User: The target is a TNase-like domain-containing protein from an unclassified Synechococcus: MLIAALASVLIASCYDGDTCTTSAGEKIRLACINTPEMRGKRADPVPAKAARDYLWSLVVGRQVSLRRITRDRYSRTVGELFLNGSNVQQQMVASGHAAIYWKYAHQCPWTR

The starting design is a 90-residue minibinder: MSEVEKQAEALEALIEALEKADDDDARKIAVLLKRLLEMLRSGKESPATIIELARVIMKRLKKSDMKSKKIKKKIEKFIKKVLKWFKKQQ

Computed backbone of the complex, before any changes:
């Protein structure tokens, strides 16, 4: 049985509570979660900023393990981030900043 | 005192100054500086990794709308010194 090695990436910034960019310029959409919108008609900027700031404090400037699942229509990598073995998406939900995005929850075993 | 220890002490002072500012850009930069401090103190990171983080910090600094231009310039100067020193270690 082979266990695929997870790539390590350095997180340079996060635009919101579910989207970050690596030092190499790769845009990562955090799988299986959704956070409040920063912009647009349905924007909710106070909780959106809180979610982004929490994610920023958690991952930015750190090397994290990235499980790449797929690419979306906006050329983002849909994936899971792990920091010291902990699932970042789970931490975002546990903190109350994110909700499970049930349409895509099958991509993430921990949602079950 | 080693160069890395001098860098760590200078970095602590910069982080403290940024955390006292009520400024979103200052807070974001402080997080990055704390990561750099962690790397310097651990001694386990390669020069390449430290250079990568320093470049991330510099890019963020240049885009920032930080209220204190004096502090911004101090950090830019510091990061340039870190980059120069660690490039020699490669």

What is the site like?

Model: It spans the target's helical residues K49, R52, D53, W56 and S57, strand residues L10, A12, S13, G61, R62 and Q63, and loop residues S23 and V60. The binder faces it with helices 2 and 3. All structures and outcomes here are predictions, with no measured affinities behind them.

User: Each mutation goes into the working design, the best binder so far. What does E to K at position 38 do?

Model: It ranks worse and is dropped. E38, in helix 2, forms a salt bridge with the target's R62. Lysine puts a positive charge beside that arginine, probably turning attraction into repulsion.

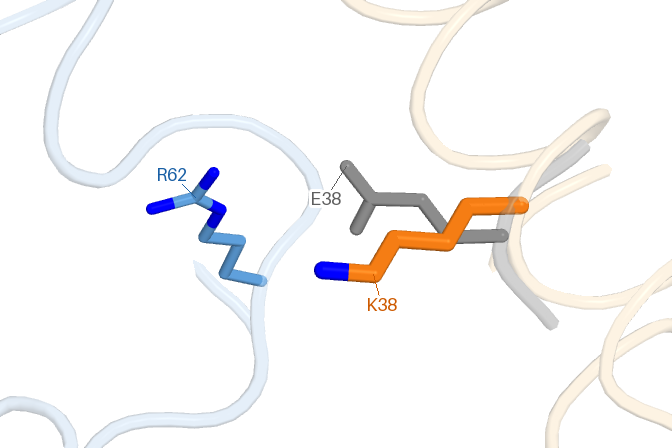
E to K at position 38 beside target R62, with the old side chain gray, the new one orange and target residues blue. Throughout, dashed lines are the polar contacts of just the one model drawn; a bond that most other predictions lack is treated as absent in the text.

User: What about E to K at position 5 with R to S at position 35?

Model: The pair is computed to be unfavorable, so the starting design stays. Position 5, in helix 1, has no lasting target contact either way. R35, in helix 2, hydrogen-bonds to the backbone of target S57 and V60 and rests against G61 and R62, despite sharing R62's charge. Serine reaches only G61, touching it and bonding to its backbone, and binder R60 loses target W56. The lost contacts may explain the result, though the mutations aren't separated.

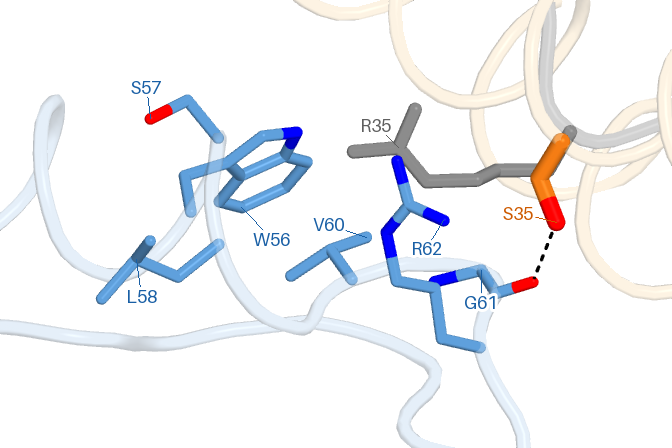
R to S at position 35, with target S57, V60, G61 and R62.

User: And R to Y at position 35 with E to A at position 52?

Model: This design ranks far worse and is discarded. It has no reliable placement on the target, so its contacts are unknown. It gives up both R35 and helix 3's E52, which lies against target L10 and S23 and hydrogen-bonds to S23. Either loss could matter.

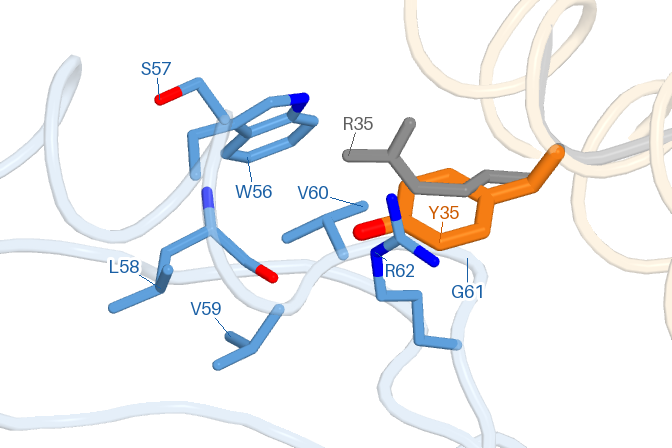
R to Y at position 35, overlaid on the earlier pose, with target W56 through R62.

User: How does T to I at position 49 fare?

Model: It ranks better and becomes the working design. T49, in helix 3, only grazes the target's Q63, whereas isoleucine sits firmly against it. The larger nonpolar side chain probably covers more of the glutamine's carbon stem.

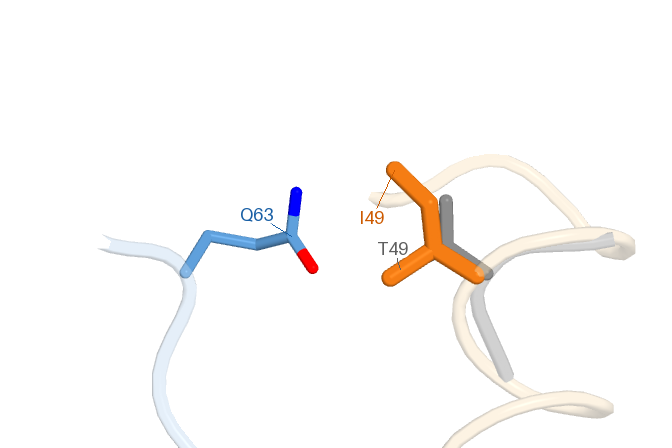
T to I at position 49 beside target Q63.

User: What about L to A at position 11 with R to F at position 27?

Model: The result is computed to be strongly favorable, and both mutations are kept. Position 11, in helix 1, holds no target contact before or after. R27, in helix 2, sits near the target's positive K49, while phenylalanine lies against target D53 and W56. Trading repulsion for aromatic packing is the likely benefit, although a contribution from A11 can't be excluded. Binder R35 also loses its hydrogen bond to target V60.

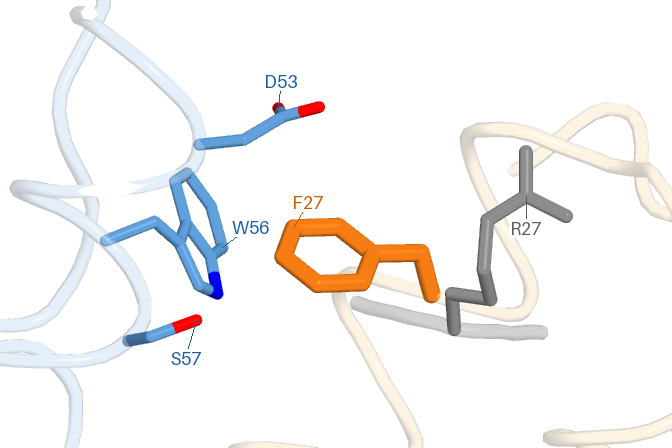
R to F at position 27, with target D53, W56 and S57.

User: And R to M at position 35 with E to T at position 45?

Model: That ranks far worse, and neither is kept. Methionine still meets target G61 and R62 and removes the charge conflict, but it loses the hydrogen bond to the S57 backbone. In a binder loop, E45's faint contact with target Q63 disappears with threonine. Either change could carry the cost.

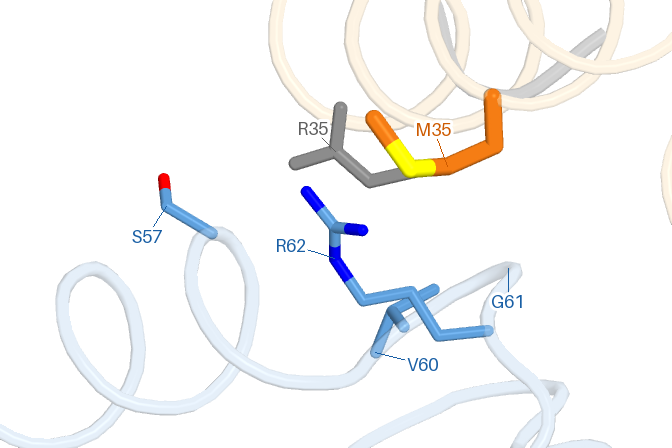
R to M at position 35, with target S57, V60, G61 and R62.

User: What happens with A to K at position 30 and R to A at position 35?

Model: The design ranks better, and both enter the working design. Position 30, in helix 2, engages the target in neither form. A35 retains only the contact with target G61, shedding the S57 hydrogen bond and the like charge near R62, while binder V31 gains contact with S57. Alanine may let the helix settle closer. Small size can't be the whole story, since the serine design ranks worse; alanine's greater helix preference or the accompanying mutations may matter.

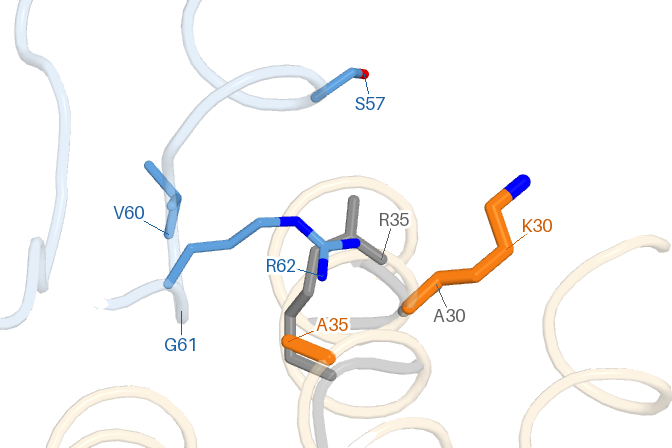
R to A at position 35 and A to K at position 30, with target S57, V60, G61 and R62.

User: How about L to R at position 53?

Model: It is computed to be strongly unfavorable, so L53 stays. This helix 3 leucine covers target G61, and with arginine the binder has no dependable pose. Glycine allows a close approach, which probably leaves little room for a long, charged side chain.

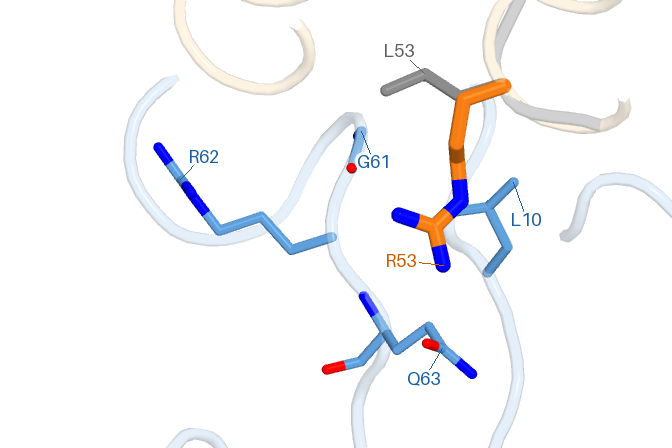
L to R at position 53, overlaid on the earlier pose, with target L10, G61, R62 and Q63.

User: And D to I at position 24 with I to V at position 49?

Model: This pair ranks far worse and is set aside. D24, in helix 2, makes a salt bridge with target R52, though it also lies near the negative D53. Isoleucine merely brushes both. V49 still meets target Q63, but binder V56 loses target S23. The missing salt bridge is a plausible cause, though it isn't isolated.

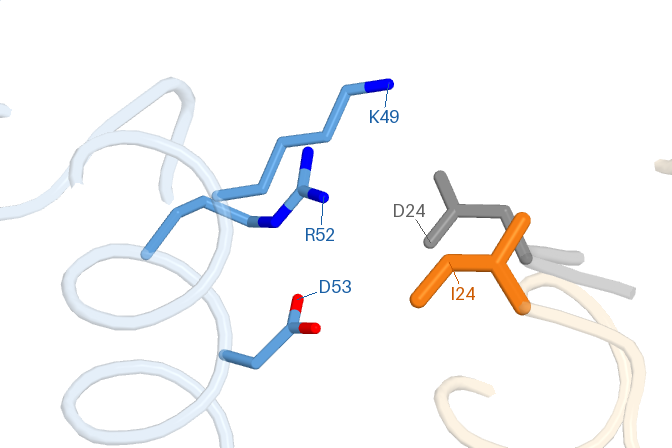
D to I at position 24, with target K49, R52 and D53.

User: What about L to Y at position 32 with R to Y at position 60?

Model: The ranking is essentially unchanged, and the working design stands. In helix 2, Y32 keeps leucine's contact with target V60, adds W56 and hydrogen-bonds to the A12 backbone. In helix 3, Y60 only skims target W56, where arginine rests against it. Gain and loss may cancel.

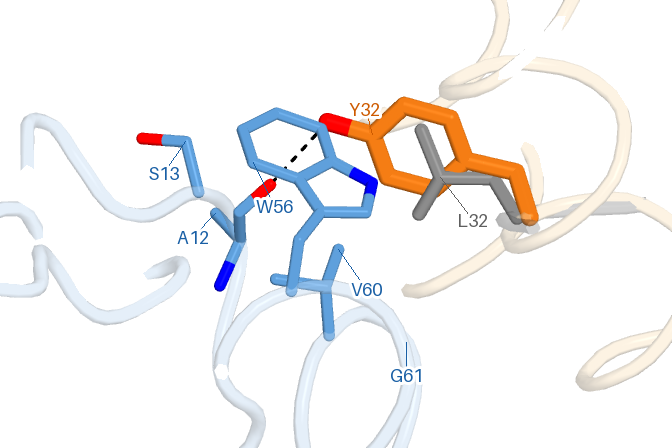
L to Y at position 32, with target A12, W56 and V60.

User: How do A to W at position 35 and R to E at position 60 fare?

Model: Together they are computed to be strongly unfavorable and are dropped. No trustworthy pose emerges. Tryptophan may be too bulky for alanine's place against target G61, and glutamate may not replace arginine against target W56.

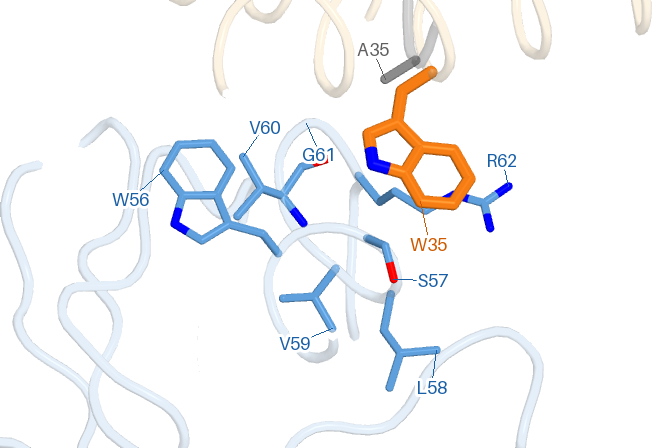
A to W at position 35, with target W56 through R62.

User: And K to W at position 28 with E to L at position 52?

Model: The design ranks far worse and isn't kept. K28, in helix 2, lies along target W56 near R52, and E52 hydrogen-bonds to target S23, which leucine's side chain cannot do. The new complex is too uncertain to show which mutation matters.

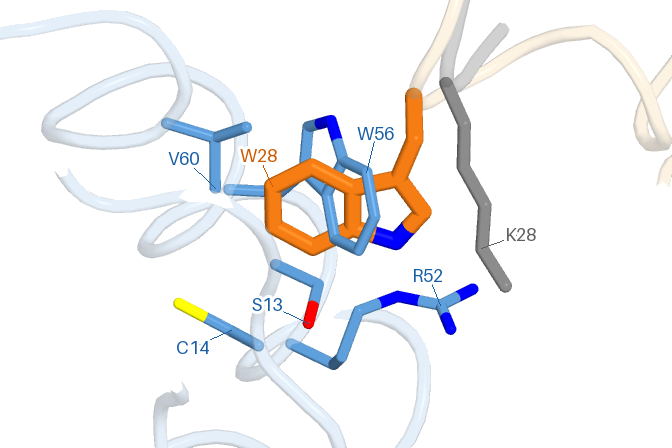
K to W at position 28, overlaid on the earlier pose, with target S13, R52, W56 and V60.

User: What does F to Q at position 86 do?

Model: It is computed to be about neutral, and F86 stays. Neither residue at this helix 4 position makes a persistent target contact, which fits that result.

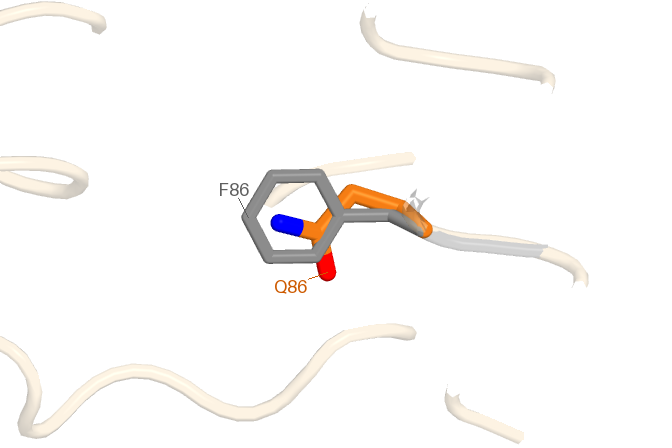
F to Q at position 86, with no target residue near enough to draw.

User: What about L to F at position 32 with R to E at position 60?

Model: It ranks far worse, so both are dropped. L32 meets target V60 and R60 meets target W56, but their replacements can't be placed with confidence. Both designs carrying E60 fare badly, which casts suspicion on it, although it never appears alone.

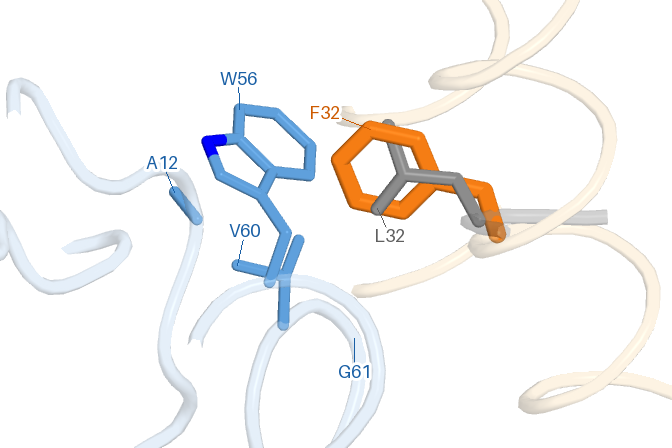
L to F at position 32, with target A12, W56, V60 and G61.

User: And K to F at position 28?

Model: It ranks about level, so K28 remains. Phenylalanine keeps the contact with target W56 and replaces the like-charge pairing with R52 by packing. Binder L32 gains target W56 and binder D24 is no longer close to target D53, but binder V31 loses target S57. The contacts don't clearly explain the lack of gain.

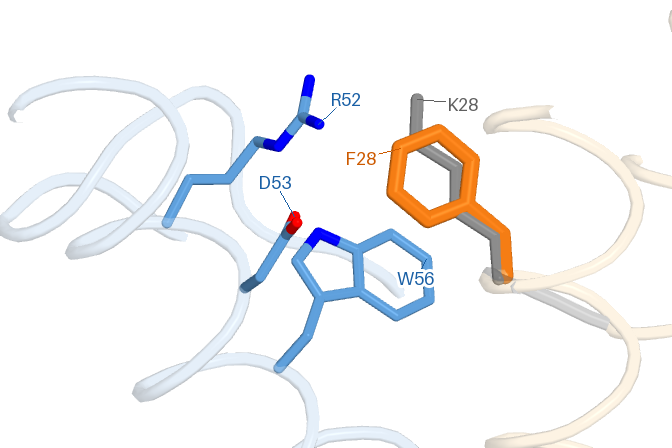
K to F at position 28, with target R52, D53 and W56.

User: How about V to A at position 31 with M to L at position 39?

Model: This helix 2 pair is computed to be unfavorable and is not adopted. V31 nestles against target W56 and S57, while alanine hardly reaches W56. L39 loses methionine's slight touch on target G61, and binder I49 loses target Q63. Thinner packing probably accounts for the decline, with each mutation's share unknown.

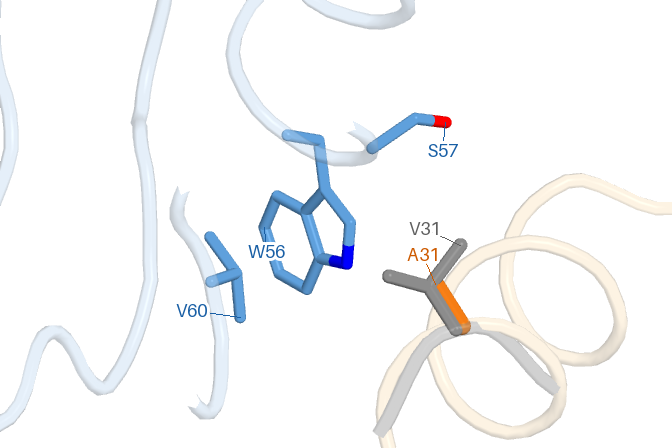
V to A at position 31, with target W56, S57 and V60.

User: Which design is best overall?

Model: The one carrying L to A at position 11, R to F at position 27, A to K at position 30, R to A at position 35 and T to I at position 49. It ranks far better than the start, and its interface is predicted with confidence.

Its sequence is: MSEVEKQAEAAEALIEALEKADDDDAFKIKVLLKALLEMLRSGKESPAIIIELARVIMKRLKKSDMKSKKIKKKIEKFIKKVLKWFKKQQ

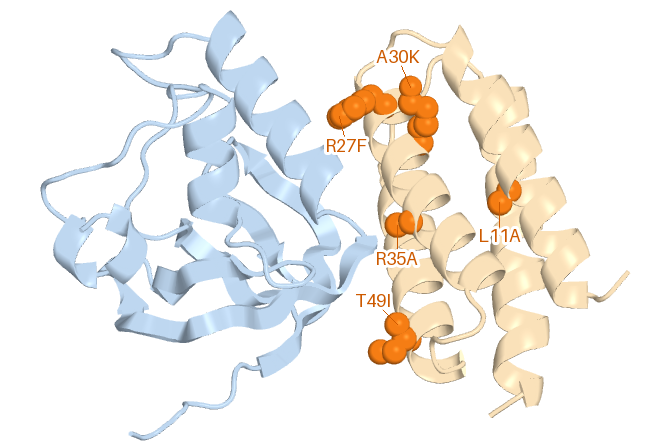
The final complex, with the target pale blue, the binder pale orange and side chains that differ from the start as orange spheres.

User: What does this target want from a binder?

Model: The predictions favor nonpolar packing around target W56, V60 and G61. On the binder, that means aromatic F27, aliphatic V31, L32 and L53, and compact A35, with the long side chains of K28 and R60 against target W56. Binder I49 and V56 extend the packing to target Q63 and to A12 and S23, respectively. Acidic binder residues supply the polar links: D24 to target R52, E38 to R62 and E52 to S23.

Single mutations argue against a positive charge at binder position 38 or 53. Paired mutations suggest, less firmly, avoiding large hydrophobic residues at 35, glutamate at 60, a smaller residue at 31, and the loss of D24 or E52. Aromatic residues bring no automatic gain in predicted binding: the designs with F28, or Y32 and Y60, only hold level.